# Minibinder mutations against Oceanirhabdus ribose-5-phosphate isomerase

Target, ribose-5-phosphate isomerase from Oceanirhabdus (possibly one domain of it): MKLNYENVINTICHMKNIEREKLEEILKDRELKYLSLLILKKYNCLELEKIKGDFKINTKRTLKYNENKAEEKFLVNYNFREKYFHMDQEIIKKD

Starting binder: MSEYAEAIAALKGKFAAIMYEFLKRKGYGRRFTGREFRRSLPEDPKELKRYLRFIASMLSDDEKRELLEEMEKDPEGAKALRRIFEEVIEEEKQ

Predicted starting complex, target first:
């Protein structure tokens, strides 16, 4: 099945045992924000117009900055990488 | 030694520095050192392919080609790593 933004977001909310309406609050957690951005990027759902309200990222420049920060953590932080792969496995299972 | 173990050895050897130089060109060298990068590389064969898949997603087609060319300069030492990286690149195109 083809994944879209809401499918990915709903899976993340399910993993964190929260309602969709609480997403903005939990994305204040920088680690979760970065993990979510990378997962959305993997599934080609990382589009500025879709993420503005949830991530409070309003420009392409700011999005690229956060994307780069998330990639940096992946490259040098083993625990972050393991969480990324775990989240990706949960996305794959739901589909 | 398994193919994945040979590939990890090559990656943690000379190819950590080579790969780090590509990452520096993309702007990541300001955030971590080559030593930090090398220490964080996968040690579990099961993780290698997933890691390389992520790395491939960060590289342009030209950068992927350049990395493969570096592996070809050391055909005995990079044989396993090159084969796995080629597999990753081919899968990405599907």
């Amino acid at each position: 099945m083809k994944l879209n933004y809401e499918n990915v977001i709903n899976t993340i909310c399910h993993m964190k045992n929260i309602e969709r309406e609480k997403l903005e609050e939990i994305l204040k957690d920088r680690e979760l924000k970065y993990l979510s951005l990378l997962i959305l990027k993997k599934y080609n759902c990382l589009e500025l117009e879709k993420i503005k309200g949830d991530f409070k990222i309003n420009t392409k420049r700011t999005l690229k900055y956060n994307e780069n920060k998330a990639e940096e953590k992946f490259l040098v932080n083993y625990n972050f990488r393991e969480k990324y792969f775990h989240m990706d496995q949960e996305i794959i299972k739901k589909d | 030694m398994s193919e994945y173990a040979e590939a990890i050895a090559a990656l943690k050897g000379k190819f950590a520095a080579i790969m780090y130089e590509f990452l520096k060109r993309k702007g990541y060298g300001r955030r971590f050192t080559g030593r930090e990068f090398r220490r964080s590389l996968p040690e579990d064969p099961k993780e290698l392919k997933r890691y390389l898949r992520f790395i491939a997603s960060m590289l342009s087609d030209d950068e992927k080609r350049e990395l493969l060319e570096e592996m070809e300069k050391d055909p005995e030492g990079a044989k396993a790593l090159r084969r796995i990286f080629e597999e990753v690149i081919e899968e990405e195109k599907q």

All structures and binding outcomes here come from computational prediction, and none is measured.

Mutant 1. Binding is evaluated for tyrosine in place of the binder's Leu23, and the mutation is predicted to hurt it. Both side chains rest against target Leu75 from the binder's first helix, so the contacts do not explain the loss. A larger ring with a polar tip may fit this greasy spot less well. The starting design remains the current lead.

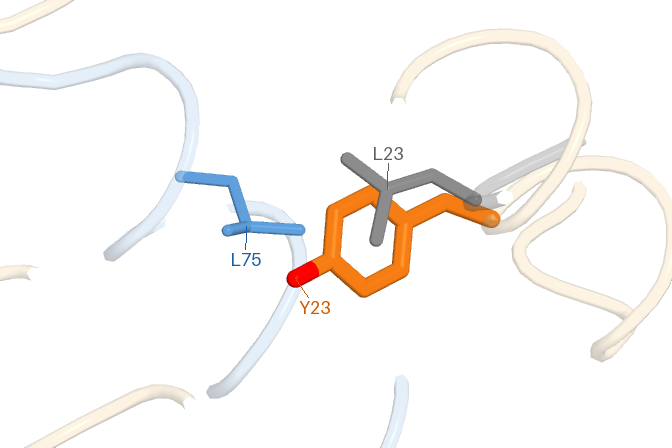
Tyrosine in place of binder Leu23 beside target Leu75, with the old side chain gray, the new one orange and the target's residues blue. The close-ups each come from a single predicted structure, whose polar contacts are dashed; the text counts only contacts that most of the models share.

Mutant 2. By the model's reckoning, histidine in place of the binder's Glu47 makes a stronger binder than the current lead. The glutamate, in the third helix, sits close to the like charge of target Glu82. Histidine hydrogen-bonds to target Tyr78, Arg81 and Glu82 and lies against Tyr78, Glu82 and Phe85. Elsewhere, binder Tyr51 gains a hydrogen bond to the backbone of target Leu75, while binder Met58 loses touch with target Glu71. Trading repulsion for a ring that both bonds and packs probably explains the gain. His47 is carried forward.

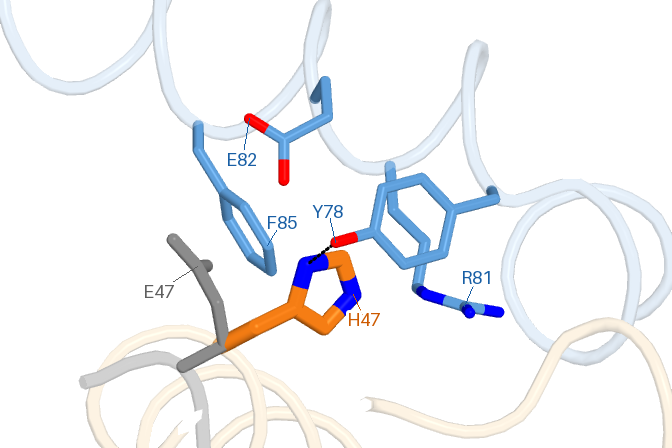
Histidine in place of binder Glu47, with target Tyr78, Arg81, Glu82 and Phe85.

Mutant 3. With glycine in place of the binder's Arg31, the predicted hold on the target tightens. This loop arginine leans on target Glu72 but brings its positive charge near target Lys69. Glycine removes that charge and hydrogen-bonds to Glu72 through its backbone, and neighboring binder Phe32 gains contact with target Leu75. Less repulsion and a more pliable loop may both contribute. Gly31 joins His47 in the current lead.

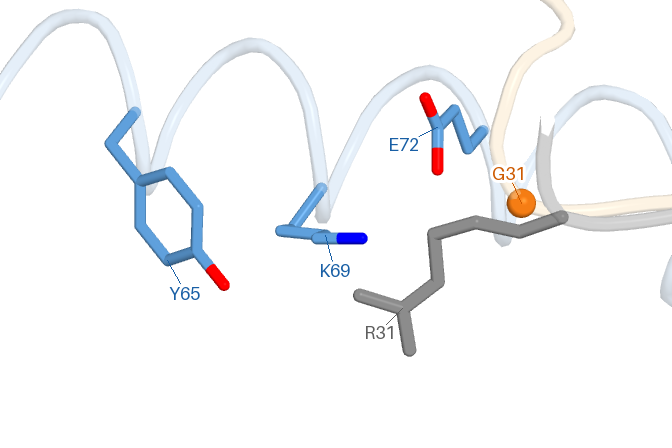
Glycine in place of binder Arg31, with target Tyr65, Lys69 and Glu72.

Mutant 4. Lysine in place of the binder's Arg30 has this predicted consequence for complex formation: essentially no difference. The loop arginine only grazes target Glu72, whereas the lysine hydrogen-bonds to it through the backbone. The charge is conserved, and the new bond seems to add little. Arg30 stays.

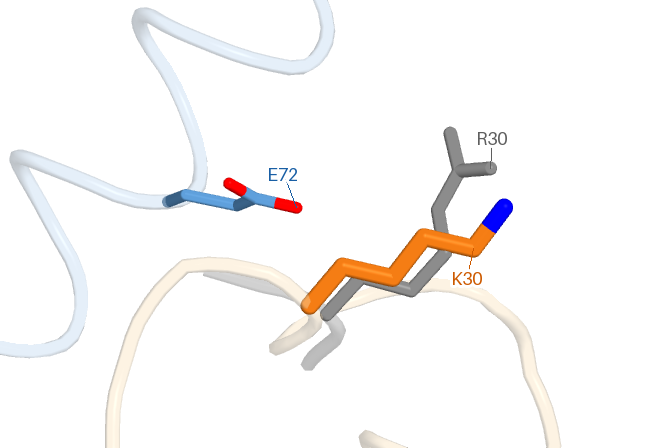
Lysine in place of binder Arg30, with target Glu72.

Mutant 5. Glutamine in place of the binder's His47 and valine in place of its Phe54 together hurt predicted binding severely. Glutamine keeps the hydrogen bonds to target Arg81 and Glu82, but loses the one to Tyr78 and some packing. Phe54, in the third helix, reaches target Leu38, Glu71, Phe74 and Tyr84, whereas valine reaches only Phe74. Binder Tyr28 gains contact with target Glu71, and binder Phe37 leaves target Val76. The space vacated by the Phe54 ring is a plausible cause, though the mutations cannot be separated here. Neither is kept.

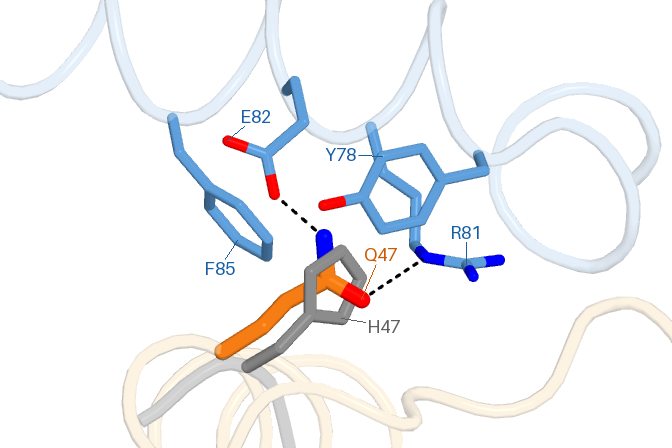
Glutamine in place of binder His47, with target Tyr78, Arg81, Glu82 and Phe85.

Mutant 6. With glutamate in place of the binder's Phe32, the model expects a far weaker binder than the current lead. From its loop, the phenylalanine covers target Glu72, Leu75 and Val76. The mutant has no reliable predicted placement on the target. Losing the ring probably uncovers this largely hydrophobic patch, and an acid beside Glu72 could make matters worse. Phe32 stays.

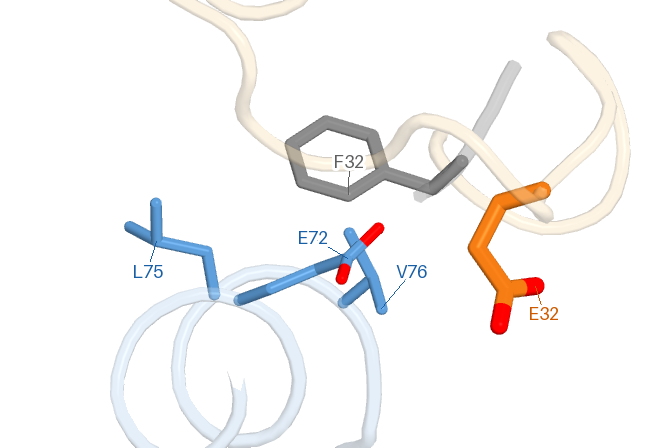
Glutamate in place of binder Phe32, with target Glu72, Leu75 and Val76.

Mutant 7. With leucine in place of the binder's Gly31 and phenylalanine in place of its Met58, the modelled hold loosens greatly. In the current lead, the Gly31 backbone bonds to target Glu72, and Met58, in the third helix, nestles against target Glu71 and Leu75. The model cannot place the mutant with confidence. Leucine might restrict the loop, or a rigid ring might crowd the space that flexible methionine fills. Both mutations are dropped.

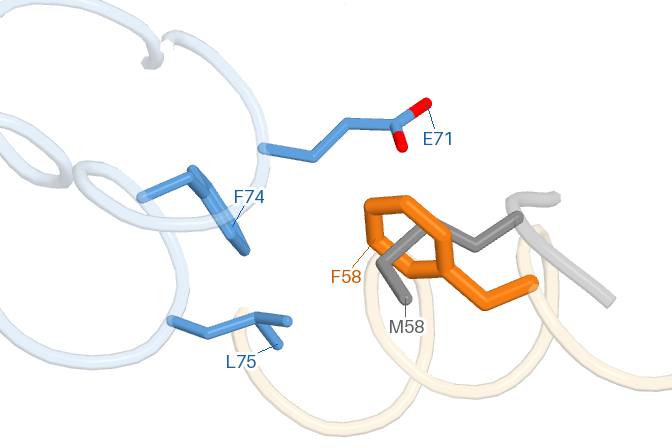
Phenylalanine in place of binder Met58, with target Glu71, Phe74 and Leu75.

Mutant 8. For isoleucine in place of the binder's Phe54, the computed consequence for complex formation is a large loss. No dependable arrangement of the complex emerges. Isoleucine is hydrophobic too, but it is shorter and branched, and probably cannot span target Leu38, Glu71, Phe74 and Tyr84 as the flat ring does. This agrees with the reduced reach of valine in mutant 5. Phe54 stays.

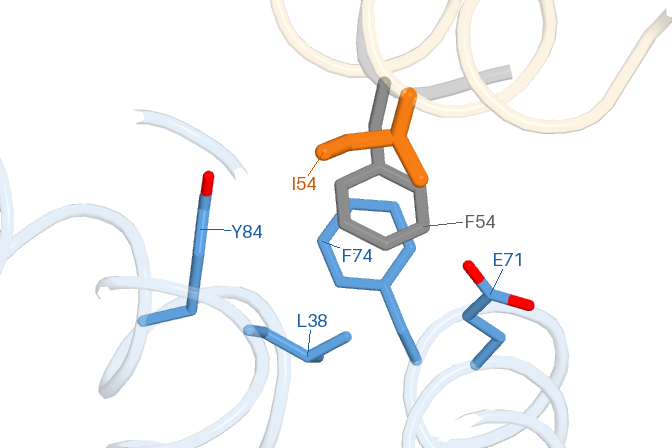
Isoleucine in place of binder Phe54, with target Leu38, Glu71, Phe74 and Tyr84.

Mutant 9. Binding is evaluated for alanine in place of the binder's Leu41, which is predicted neither to help nor to hurt appreciably. Either loop residue merely brushes target Arg81, suggesting that this side chain contributes little directly. Binder Leu23 and Phe37 lose contact with target Leu75 and Val76, respectively, and binder His47 loses its bond to target Tyr78, all without evident cost. The current lead stands.

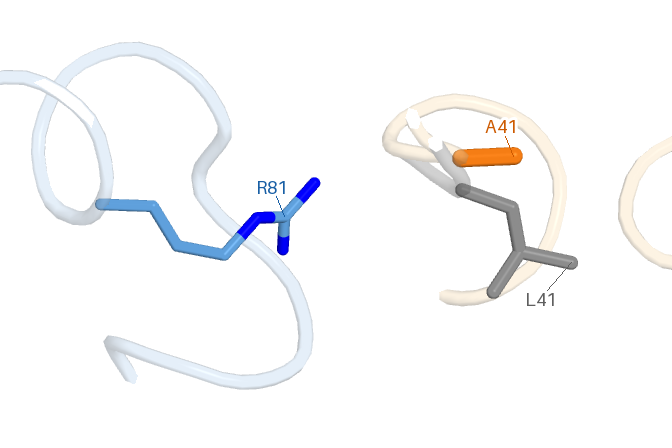
Alanine in place of binder Leu41, with target Arg81.

Mutant 10. By the model's reckoning, alanine in place of the binder's Leu23 with arginine in place of its Phe37 binds far more weakly than the current lead. Leu23 ordinarily meets target Leu75, and Phe37, in the second helix, meets target Val76. The mutant finds no convincing binding position. Shrinking one hydrophobic side chain and charging the other probably spoils the cover over these residues, but the share of each is unknown. Neither is kept.

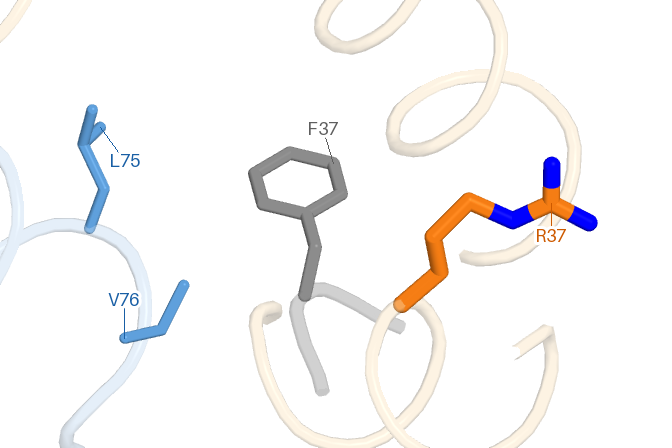
Arginine in place of binder Phe37, overlaid on the earlier design's pose, with target Leu75 and Val76.

Mutant 11. With isoleucine in place of the binder's Leu23 and asparagine in place of its Phe32, the predicted hold loosens sharply. Both original residues touch target Leu75, and Phe32 also covers Glu72 and Val76. The mutant's position on the target is uncertain. Small, polar asparagine seems a poor substitute for the ring, although isoleucine may contribute to the loss. The current lead stands.

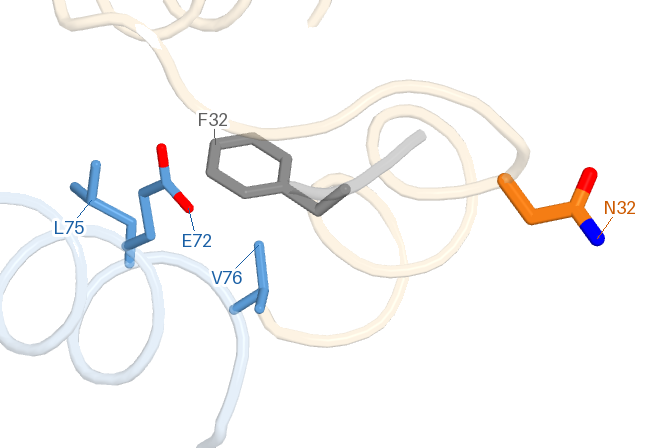
Asparagine in place of binder Phe32, overlaid on the earlier design's pose, with target Glu72, Leu75 and Val76.

Mutant 12. Lysine in place of the binder's Phe32 and arginine in place of its Phe37 bring a large predicted loss in complex formation. Both rings around target Val76 give way to positive charges, and the model yields no trustworthy complex. Lysine could in principle pair with target Glu72, but any such attraction appears insufficient to offset the lost hydrophobic surface. Both phenylalanines stay.

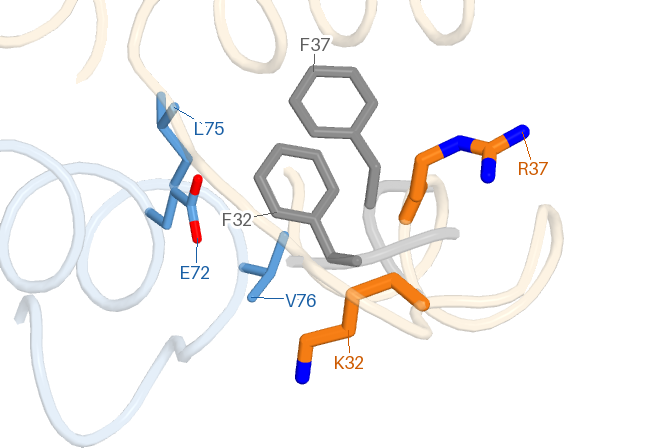
Lysine and arginine in place of binder Phe32 and Phe37, overlaid on the earlier design's pose, with target Glu72, Leu75 and Val76.

Mutant 13. Leucine in place of the binder's Phe37 and asparagine in place of its Leu41 are together predicted to hurt binding badly. In the current lead, Phe37 sits against target Val76 and Leu41 skims target Arg81. The mutant cannot be confidently positioned. Since position 41 tolerates alanine, suspicion falls on the missing ring, though asparagine could have its own effect on the loop. Neither mutation is kept.

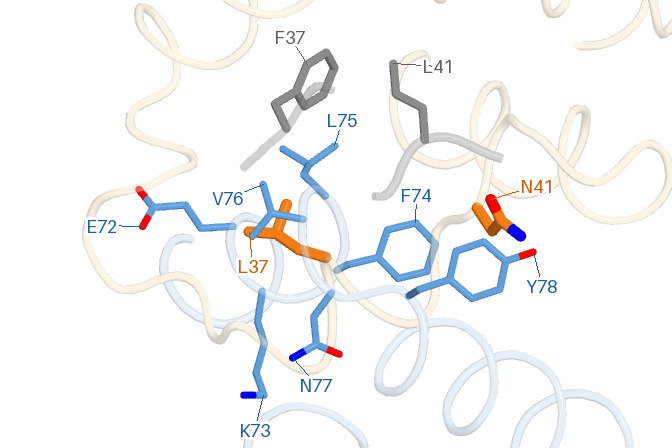
Leucine and asparagine in place of binder Phe37 and Leu41, overlaid on the earlier design's pose, with the target stretch from Glu72 to Tyr78.

Mutant 14. With leucine in place of the binder's Phe32, the model expects much weaker binding than for the current lead. Leucine still touches target Leu75 and Val76 but misses Glu72, and the binder shifts. Binder Arg50 gains a salt bridge with target Glu82, and binder Phe54 meets target Phe85. However, binder Phe37 leaves target Val76, and binder His47 loses its bonds to target Arg81 and Glu82. Hydrophobicity alone seems insufficient here, and the ring's size and shape may set how the binder sits. Phe32 stays.

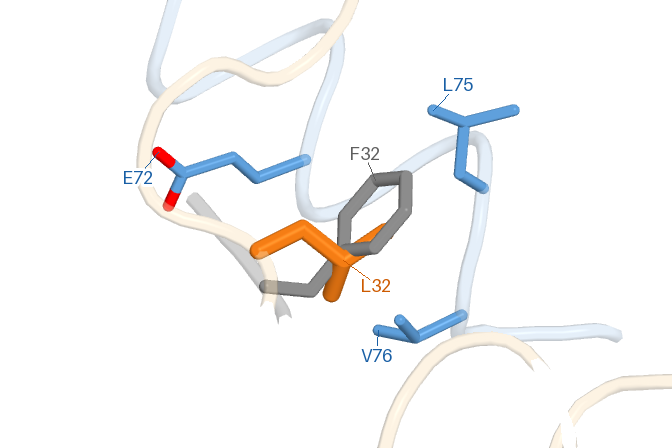
Leucine in place of binder Phe32, with the old binder overlaid on the new pose, beside target Glu72, Leu75 and Val76.

Mutant 15. With isoleucine in place of the binder's Leu23, the computed hold loosens. Contact with target Leu75 persists, and binder Tyr28 gains contact with target Asn68 and a hydrogen bond and packing with Glu71. Meanwhile, binder Phe37 leaves target Val76, binder His47 loses its bond to target Arg81, and binder Tyr51 loses its bond to the target Leu75 backbone. As with tyrosine, a different shape may disturb the surrounding fit. The loss is milder than in mutant 11, suggesting that asparagine adds to the damage there. Leu23 stays.

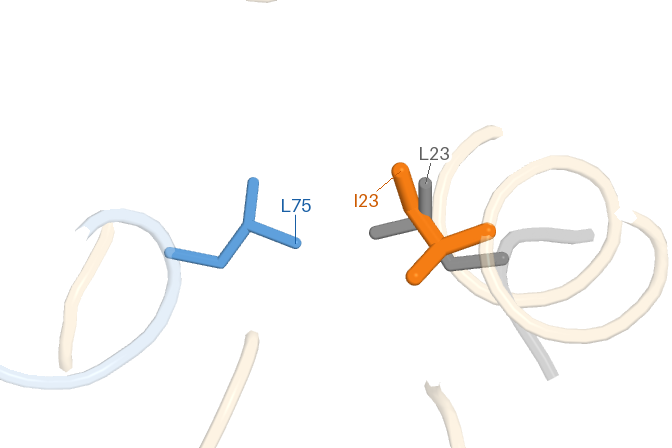
Isoleucine in place of binder Leu23, with target Leu75.

Mutant 16. For phenylalanine in place of the binder's Leu41 with arginine in place of its Ser57, the predicted consequence for complex formation is a gain. Phe41 gives up leucine's faint touch on target Arg81 and makes no lasting target contact. Ser57, in the third helix, has none either, but Arg57 lies along target Lys42 despite their like charges. Binder His47 loses its bond to target Arg81 and its contact with Phe85. These contacts do not readily explain the gain, and neither mutation is tested alone. Both are carried forward.

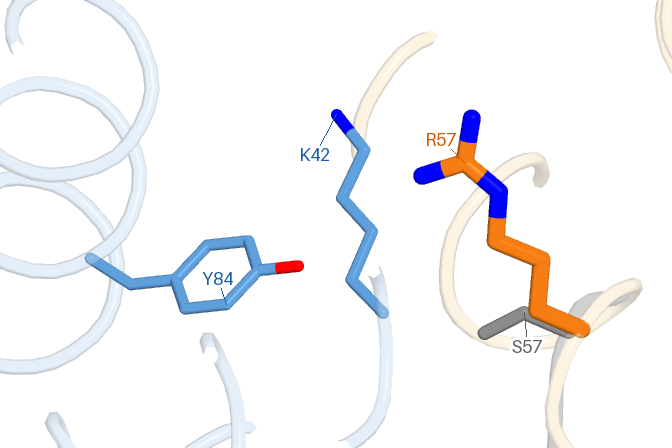
Arginine in place of binder Ser57, with target Lys42 and Tyr84.

The best design overall is mutant 16, which carries Gly31, Phe41, His47 and Arg57. It has a confidently modelled interface and is predicted to bind far better than the starting design.

Final binder: MSEYAEAIAALKGKFAAIMYEFLKRKGYGRGFTGREFRRSFPEDPKHLKRYLRFIARMLSDDEKRELLEEMEKDPEGAKALRRIFEEVIEEEKQ

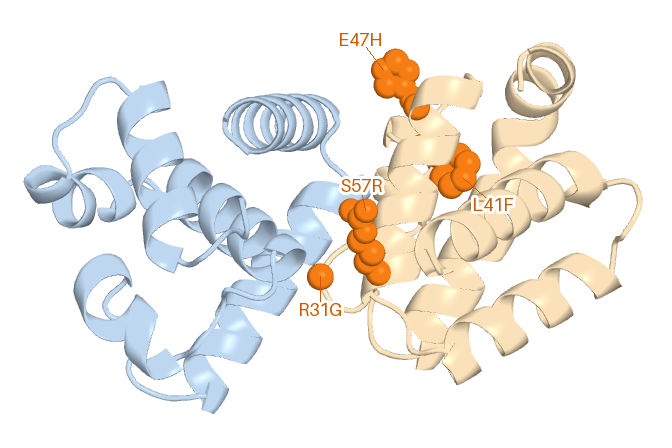
The whole final complex, with the target pale blue, the binder pale orange and the side chains that differ from the start as orange spheres.

The predictions favor a binder that closely covers target Leu75 and Val76 with hydrophobic side chains, supplied here by binder Leu23, Phe32, Phe37, Tyr51, Ile55 and Met58. Binder Ser40 and Tyr51 add hydrogen bonds to the target backbone in this stretch. Shape appears to matter as well as hydrophobicity. On the binder, phenylalanine is favored at position 32, and at position 54, where it spans target Leu38, Glu71, Phe74 and Tyr84. Leucine is favored over isoleucine or tyrosine at position 23. The case for keeping binder Phe37 and Met58 rests only on paired mutations.

Around this core, the predictions favor histidine over glutamate at binder position 47, facing target Glu82, which also forms a salt bridge with binder Arg50. They favor glycine at binder position 31, with its backbone bonded to target Glu72. Binder positions 30 and 41 tolerate some change, and Phe41 and Arg57 are supported only as a pair.

The predictions argue against replacing the central rings with smaller, polar or charged side chains, and against an acid facing target Glu82 or an arginine crowding target Lys69. Like charges are not always prohibitive, however, since the best predicted design holds binder Arg57 beside target Lys42.